# Fitting a minibinder to a viral AAA domain protein

Near the end of the target's C-terminal helix sat a leucine ringed by hydrophobic binder side chains. The target was a NadR/Ttd14 AAA domain-containing protein from unclassified viruses, and the binder was a 64-residue, three-helix minibinder.

Target sequence: MKIICIEGCHGCGKTEIISQLGKNYNVLDEGFLEMPKFTLPPQSFTMEFMWMSKWVERVLKLQIKNPSGVYFADRSPFSVLFYAPNGNILELTINKIINDLKIYANIEIITVYIDVQENILWNRIQERLKIEPYRRNYNEHKYSWMETTLKFYRENNHLWTHKIENNNDINIVVGDLVNIASLDCLLTNQL

Starting binder: MSFTLDDLQRLLASFPDVSDEIKDAVEEAYRALASAIEEDDPERADRLLDSFRRALSELLRARR

Computed backbone of the complex, before any changes:
């Protein structure tokens, strides 16, 4: 089984890309995991760790149902490195988990970072805020938050299997993701 | 269902805006991977698959 995880700053097009892929391919949106409400803050280190653990459980359950399936996922376990306080300490743990999934469950995690030029990205964020004003609750109205998020993704190239750009037509990016998935399947079937 | 050098060259031809240097790097990475597969060296093939994935990423990123 393969999971193609789409990563990037808010406004890079992940939701739109997953929506387009979902027309013809298997997708894993963020709605496949609902986190229980506890006394802990939603983005606390513990709650982010629990989200990652539930993500792994969901993927293992999908593997039982469709052991040769290919899925496009919105985000990866590596998202917790940014969103969890002190989440950087989890990198080796996540790498170990991903390796266990590959060795013992024949589940391969492929991460694709969607990069966008800063000026284009900021324009997209501002346009989305007009339609979805609730995103202010997640600091998406703040330019400095975009800069901090971009810095994380751009400084952690070792986490991304592929890096592609969404500066122009989203259909090019959707095509690239389909090509990545198809080629990776063909090559790994030769192993 | 095999993926050949000819299959790769047809794929690379679909990226006319990408330099020959980047395309050659993808092709070189494929040849190394194909050699490891042919020699039945699964550990080397797995490492070379990661190298090919990185080269493919450079190809996709170079298209603008």
């Amino acid at each position: 089984m393969k999971i193609i995880c789409i990563e990037g700053c808010h406004g890079c097009g992940k939701t739109e890309i997953i929506s387009q892929l979902g027309k013809n391919y298997n997708v894993l949106d963020e709605g496949f995991l609902e986190m229980p409400k506890f006394t802990l803050p939603p983005q606390s280190f513990t709650m982010e760790f629990m989200w990652m653990s539930k993500w792994v459980e969901r993927v293992l359950k999908l593997q039982i149902k469709n052991p040769s399936g290919v899925y496009f996922a919105d985000r990866s376990p590596f998202s917790v490195l940014f969103y969890a306080p002190n989440g950087n300490i989890l990198e080796l743990t996540i790498n170990k988990i991903i390796n266990d999934l590959k060795i013992y469950a024949n589940i391969e995690i492929i991460t694709v970072y969607i990069d966008v030029q800063e000026n284009i990205l900021w324009n997209r964020i501002q346009e989305r805020l007009k339609i979805e004003p609730y995103r202010r609750n997640y600091n998406e109205h703040k330019y400095s938050w975009m800069e901090t998020t971009l810095k994380f993704y751009r400084e952690n190239n070792h986490l991304w299997t592929h890096k592609i750009e969404n500066n122009n037509d989203i259909n090019i990016v959707v095509g690239d993701l389909v090509n990545i998935a198809s080629l990776d399947c063909l090559l790994t079937n030769q192993l | 269902m095999s993926f050949t050098l000819d299959d790769l060259q047809r794929l690379l031809a679909s990226f006319p805006d990408v330099s020959d240097e980047i395309k050659d790097a993808v092709e070189e990475a494929y040849r190394a991977l194909a050699s490891a597969i042919e020699e039945d060296d699964p550990e080397r093939a797995d490492r070379l698959l990661d190298s090919f994935r990185r080269a493919l990423s450079e190809l996709l990123r170079a298209r603008r």

All structures and outcomes here were computed rather than measured, so experiments might tell a different story.

That leucine, target L187, met binder Y30, L33, L49 and F52. One turn away, target L183 met binder F3, L11 and L56, while the binder's third helix reached across to neighboring strands. Each variant was built on and compared with the best design so far, called the template.

## The strands and the binder's N terminus

R53I, in helix 3, ranked far lower than the starting design. The arginine had formed salt bridges with target E108 and D184, lain against T161 and H162, and made a backbone hydrogen bond with H162. Isoleucine has neither its charge nor its reach, which probably explains why the binder could no longer be placed reliably.

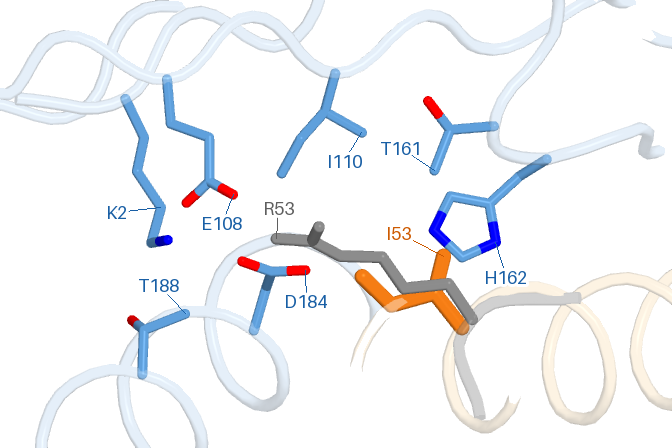
R53I laid onto the earlier pose, with the old side chain gray, the new one orange, and target residues including E108, H162 and D184 blue. Throughout, dashed lines are the polar contacts of just the one model drawn; the text follows the consensus of the predictions, so the two can differ.

F3L, in the N-terminal loop, was favored by the calculation and became the template. Leucine kept the contacts with target L183 and L186 and added L187. Binder M1 also reached L187, and binder S2 formed a backbone-to-backbone hydrogen bond with L186, although helix 2 lost some packing. The smaller side chain may have let the loop settle closer.

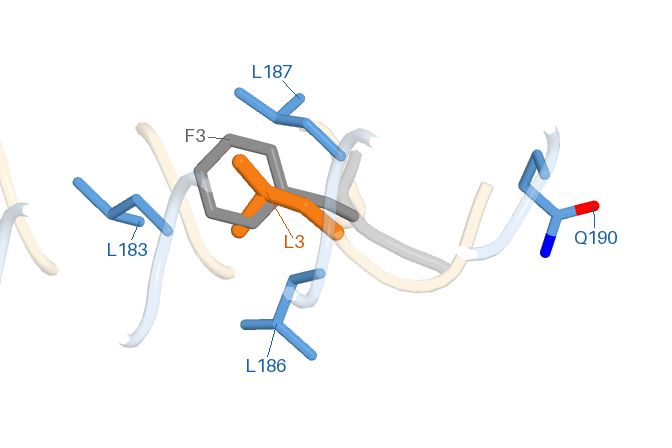
F3L beside target L183, L186, L187 and Q190.

R61S, near the end of helix 3, ranked lower. Serine preserved the hydrogen bond to the backbone of target K163 but lost arginine's packing against that residue. The new M1 and S2 contacts in the binder's loop also disappeared, and gains elsewhere apparently did not compensate.

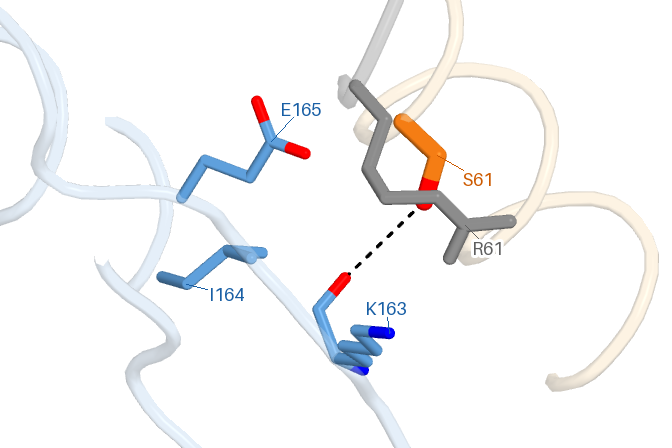
R61S beside target K163, I164 and E165.

The calculation disfavored L11E, in helix 1. Glutamate still touched target L183, as leucine had, but the binder shifted and its M1 and S2 lost contact. A carboxylate is costly to shield from water, so it was probably a poor partner for a leucine.

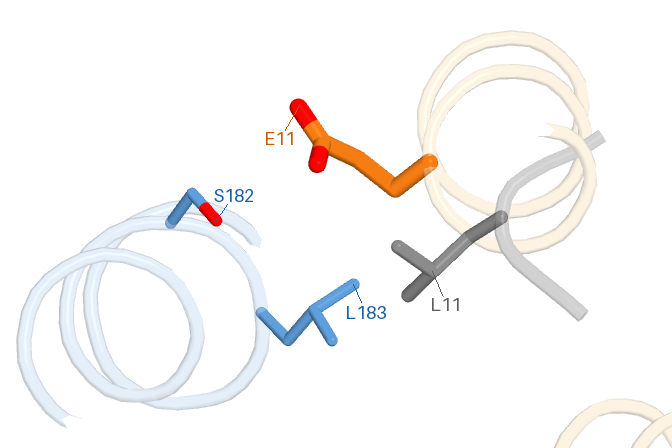
L11E beside target S182 and L183.

R61K ranked far lower, with no dependable binding arrangement. Lysine keeps the positive charge but lacks arginine's flat guanidinium group, so charge alone seemed insufficient beside target K163. The contacts did not explain why lysine fared worse than serine.

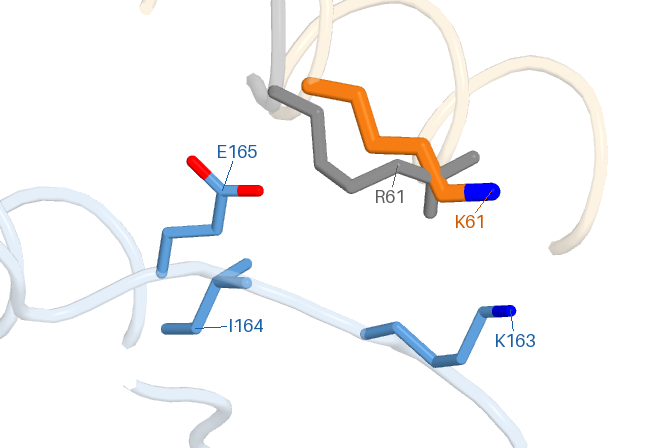
R61K near target K163, I164 and E165.

Back in the N-terminal loop, L3K was disfavored. Leucine had nestled among target L183, L186 and L187, whereas lysine found no lasting partner. The binder moved, bringing its T4 against target L187 and Q190 while its first two residues let go. This leucine patch appeared to want a nonpolar side chain.

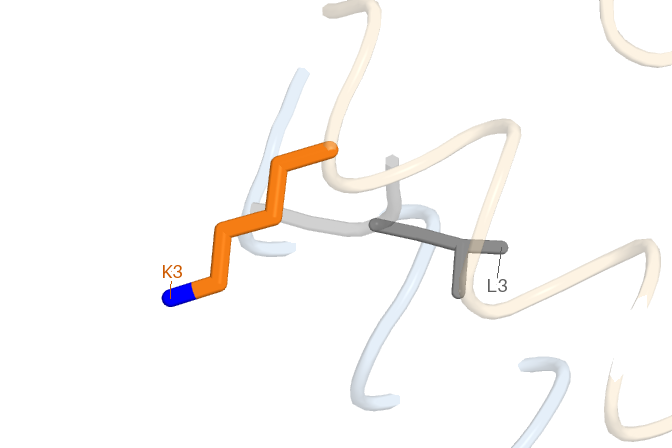
L3K with the old binder laid onto the new pose and no target residue close enough to draw.

## The helical face across I180 and L183

A variant combining I37L in helix 2 with D46E, S57Y and R61S in helix 3 ranked far lower, and its placement was uncertain. In the template, I37 touched target L191, S57 hydrogen-bonded to target H162, R61 held target K163, and D46 had no steady partner. R61S had already been disfavored alone, but the larger drop could not be assigned to any one substitution.

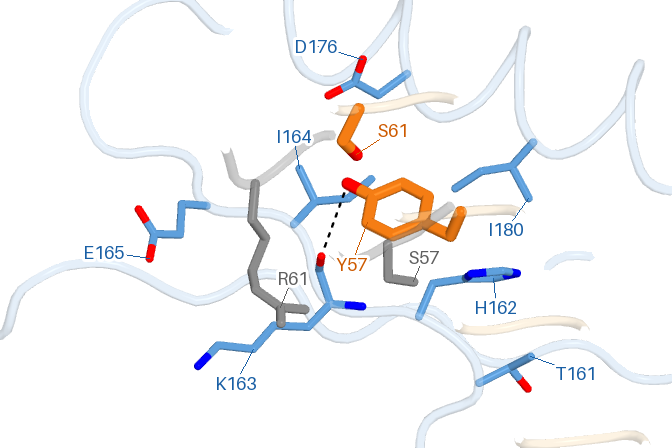
S57Y and R61S near target H162, K163 and I164.

L60M, in helix 3, ranked lower. Leucine had fitted between I164 on a target strand and D176 and I180 on the target helix. With methionine, no clear docking position emerged. Both are hydrophobic, so leucine's branched, less flexible shape may have been what mattered.

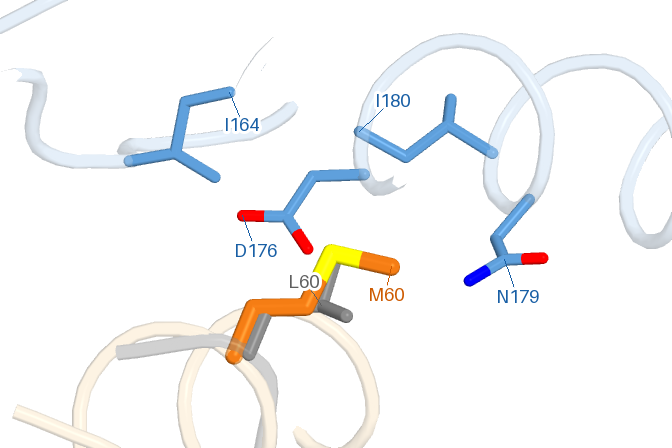
L60M among target I164, D176, N179 and I180.

One turn earlier, L56A was strongly disfavored by the calculation. Leucine had covered target I180 and L183. Alanine's lone methyl group probably left a gap over them, and the modelled complex became unreliable.

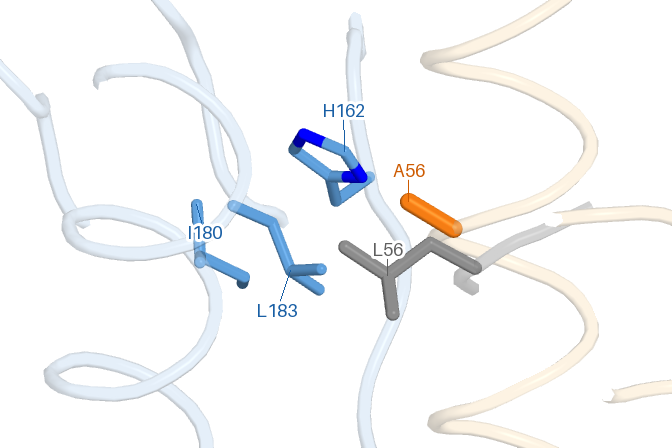
L56A facing target H162, I180 and L183.

L11G ranked far below the template. It removed the side chain that had rested on target L183, leaving the binder without a convincing position. Glycine also tends to destabilize helices, so the cost may have involved the binder's fold as well as its interface.

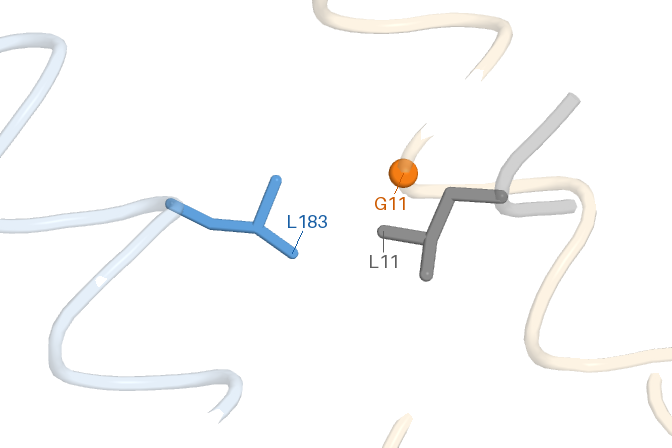
L11G opposite target L183.

L56Y ranked higher and joined F3L in the template. Tyrosine covered the same target residues as leucine, I180 and L183. Around it, binder F52 reached target L183, D46 formed a salt bridge with target K102, and R53 touched target I110. R53's backbone hydrogen bond and L60's contact with target D176 were lost. Taken with the alanine result, this suggested that position 56 rewarded a side chain large enough to fill the space.

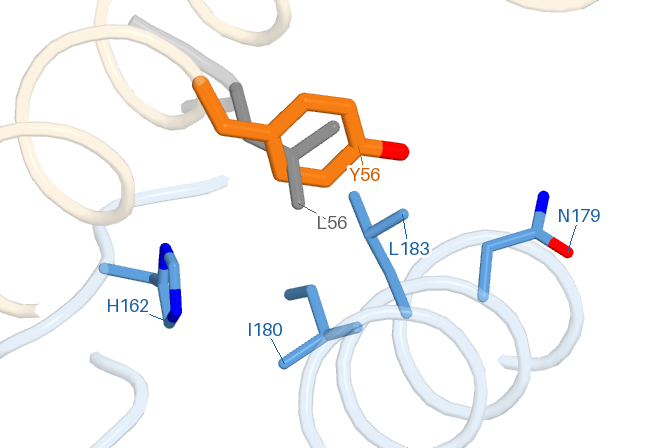
L56Y facing target H162, N179, I180 and L183.

The calculation strongly disfavored R53L and gave no trustworthy placement. Like isoleucine, leucine could not replace the salt bridges to target E108 and D184. Those attractions apparently outweighed any repulsion between the arginine and nearby target K2.

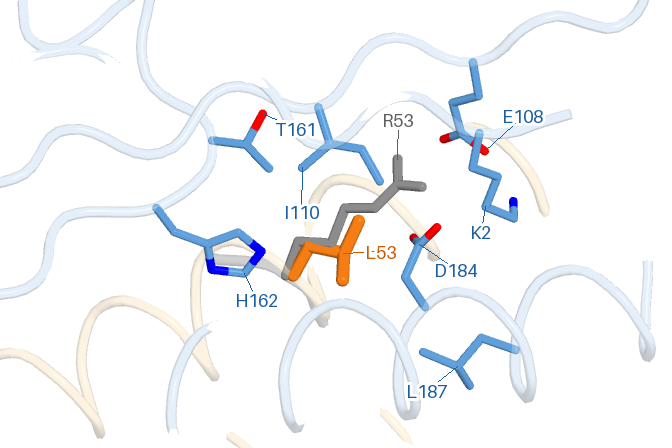
R53L near target K2, E108, H162 and D184.

## Around L187

F52I, in helix 3, ranked far lower. The phenylalanine ring had spanned target L183 and L187, on successive helical turns, and without it the binding geometry was poorly defined. Isoleucine is also hydrophobic but was probably too short to cover both.

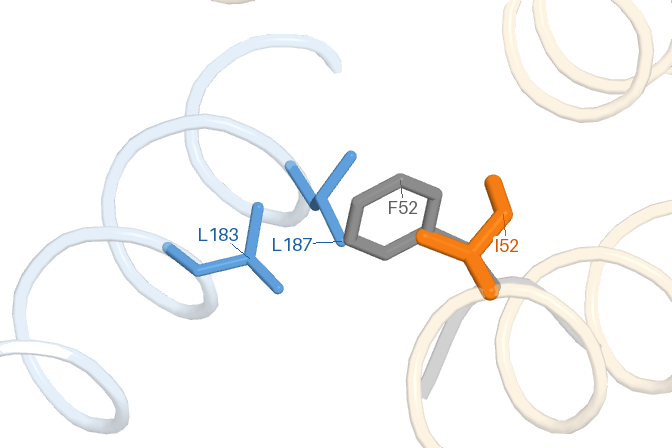
F52I opposite target L183 and L187.

L33F, in helix 2, was favored and carried forward. Leucine had touched only target L187, while phenylalanine extended to Q190 and L191. Binder S2 also met target Q190, though it lost its backbone hydrogen bond, and binder M1 and L49 gave up some packing. The broader ring likely covered the tip of the target helix more fully.

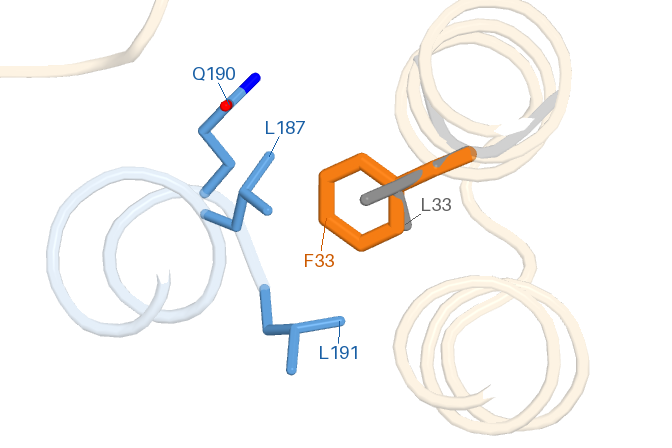
L33F beside target L187, Q190 and L191.

## The rim of the interface

Together, Y30W, D46R, S57Y and R64N ranked lower. In helix 2, W30 only grazed target L187, where tyrosine had rested. R46 touched target L191, but the charge reversal removed the salt bridge to target K102. Y57 lay against target K163 without serine's hydrogen bond to its backbone. At the binder's C terminus, N64 merely brushed target E165 and N168, where arginine had leaned on E165. Binder R53 also lost its bridge to target E108. The missing polar interactions were a plausible cause, though no substitution was isolated.

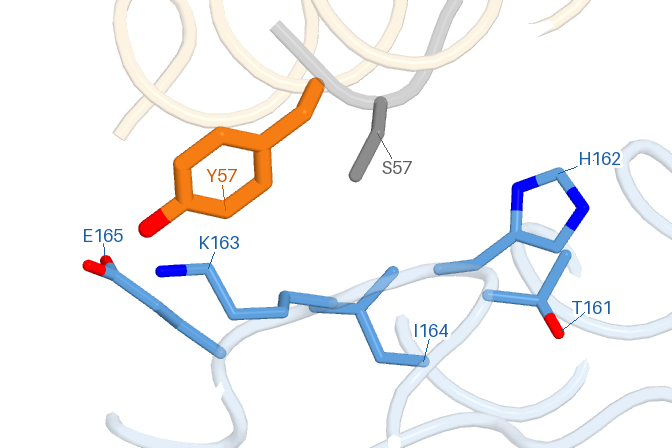
S57Y beside target residues T161 through E165.

The combination of Q9R, F15Y, D46E and L48E ranked higher and became the template. E46 kept the salt bridge to target K102 and no longer sat close to the like-charged target E108. Y15, in a loop, made a faint new contact with target N179. Positions 9 in helix 1 and 48 in helix 3 had no persistent target contact before or after. Elsewhere, binder S57 regained its hydrogen bond to target H162, R61 its bond to the backbone of target K163, and L60 its contact with target D176. Reduced repulsion at position 46 may have helped, but the credit belonged to the group.

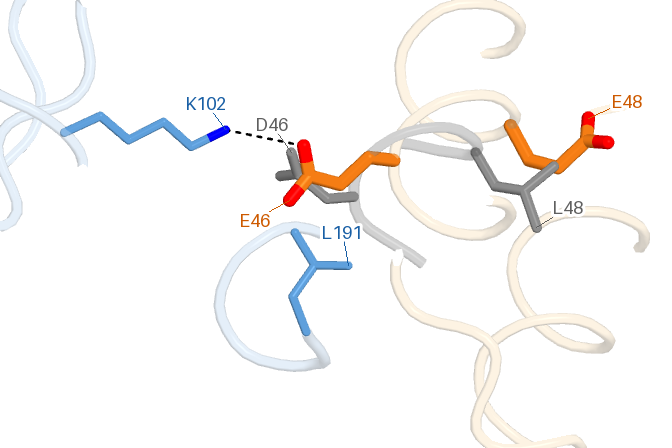
D46E and L48E with target K102 and L191.

## What this target wants from a binder

That variant was the best overall and ranked far higher than the start, with a confidently predicted interface. It carried F3L, Q9R, F15Y, L33F, D46E, L48E and L56Y.

Final binder: MSLTLDDLRRLLASYPDVSDEIKDAVEEAYRAFASAIEEDDPERAERELDSFRRAYSELLRARR

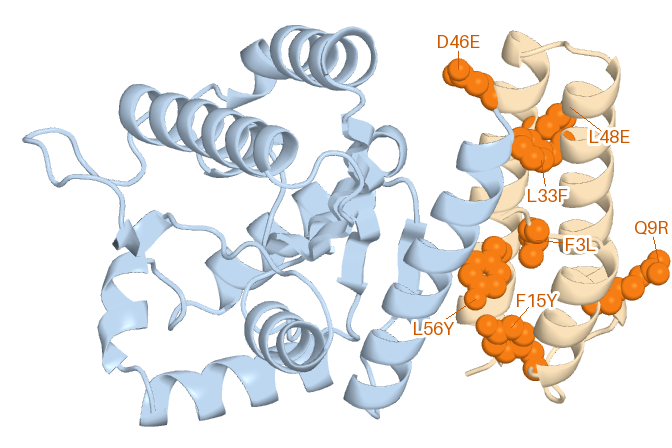
The final complex, with the target pale blue, the binder pale orange and side chains that differ from the start as orange spheres.

The predictions favored broad hydrophobic coverage of target I180, L183, L186, L187 and L191. Aromatic rings suited binder positions 33, 52 and 56, while leucine was the best residue tried at 3, 11 and 60. The preferred size depended on location: phenylalanine beat leucine at 33 and lost to it at 3.

Beside that stripe, the predictions favored specific polar partners: arginine at binder position 53 for target E108 and D184, and arginine at 61 for the backbone of target K163. An acidic residue at binder position 46 facing target K102 and a serine at 57 beside target H162 also appeared suitable, though both positions were changed only in combinations.

The changes to avoid, by these predictions, were charges against the target's leucines, smaller side chains at binder positions 11, 52 and 56, and hydrophobic replacements for R53. Even the conservative swaps R61K and L60M were disfavored, suggesting that this surface selected for side-chain shape as well as chemical class.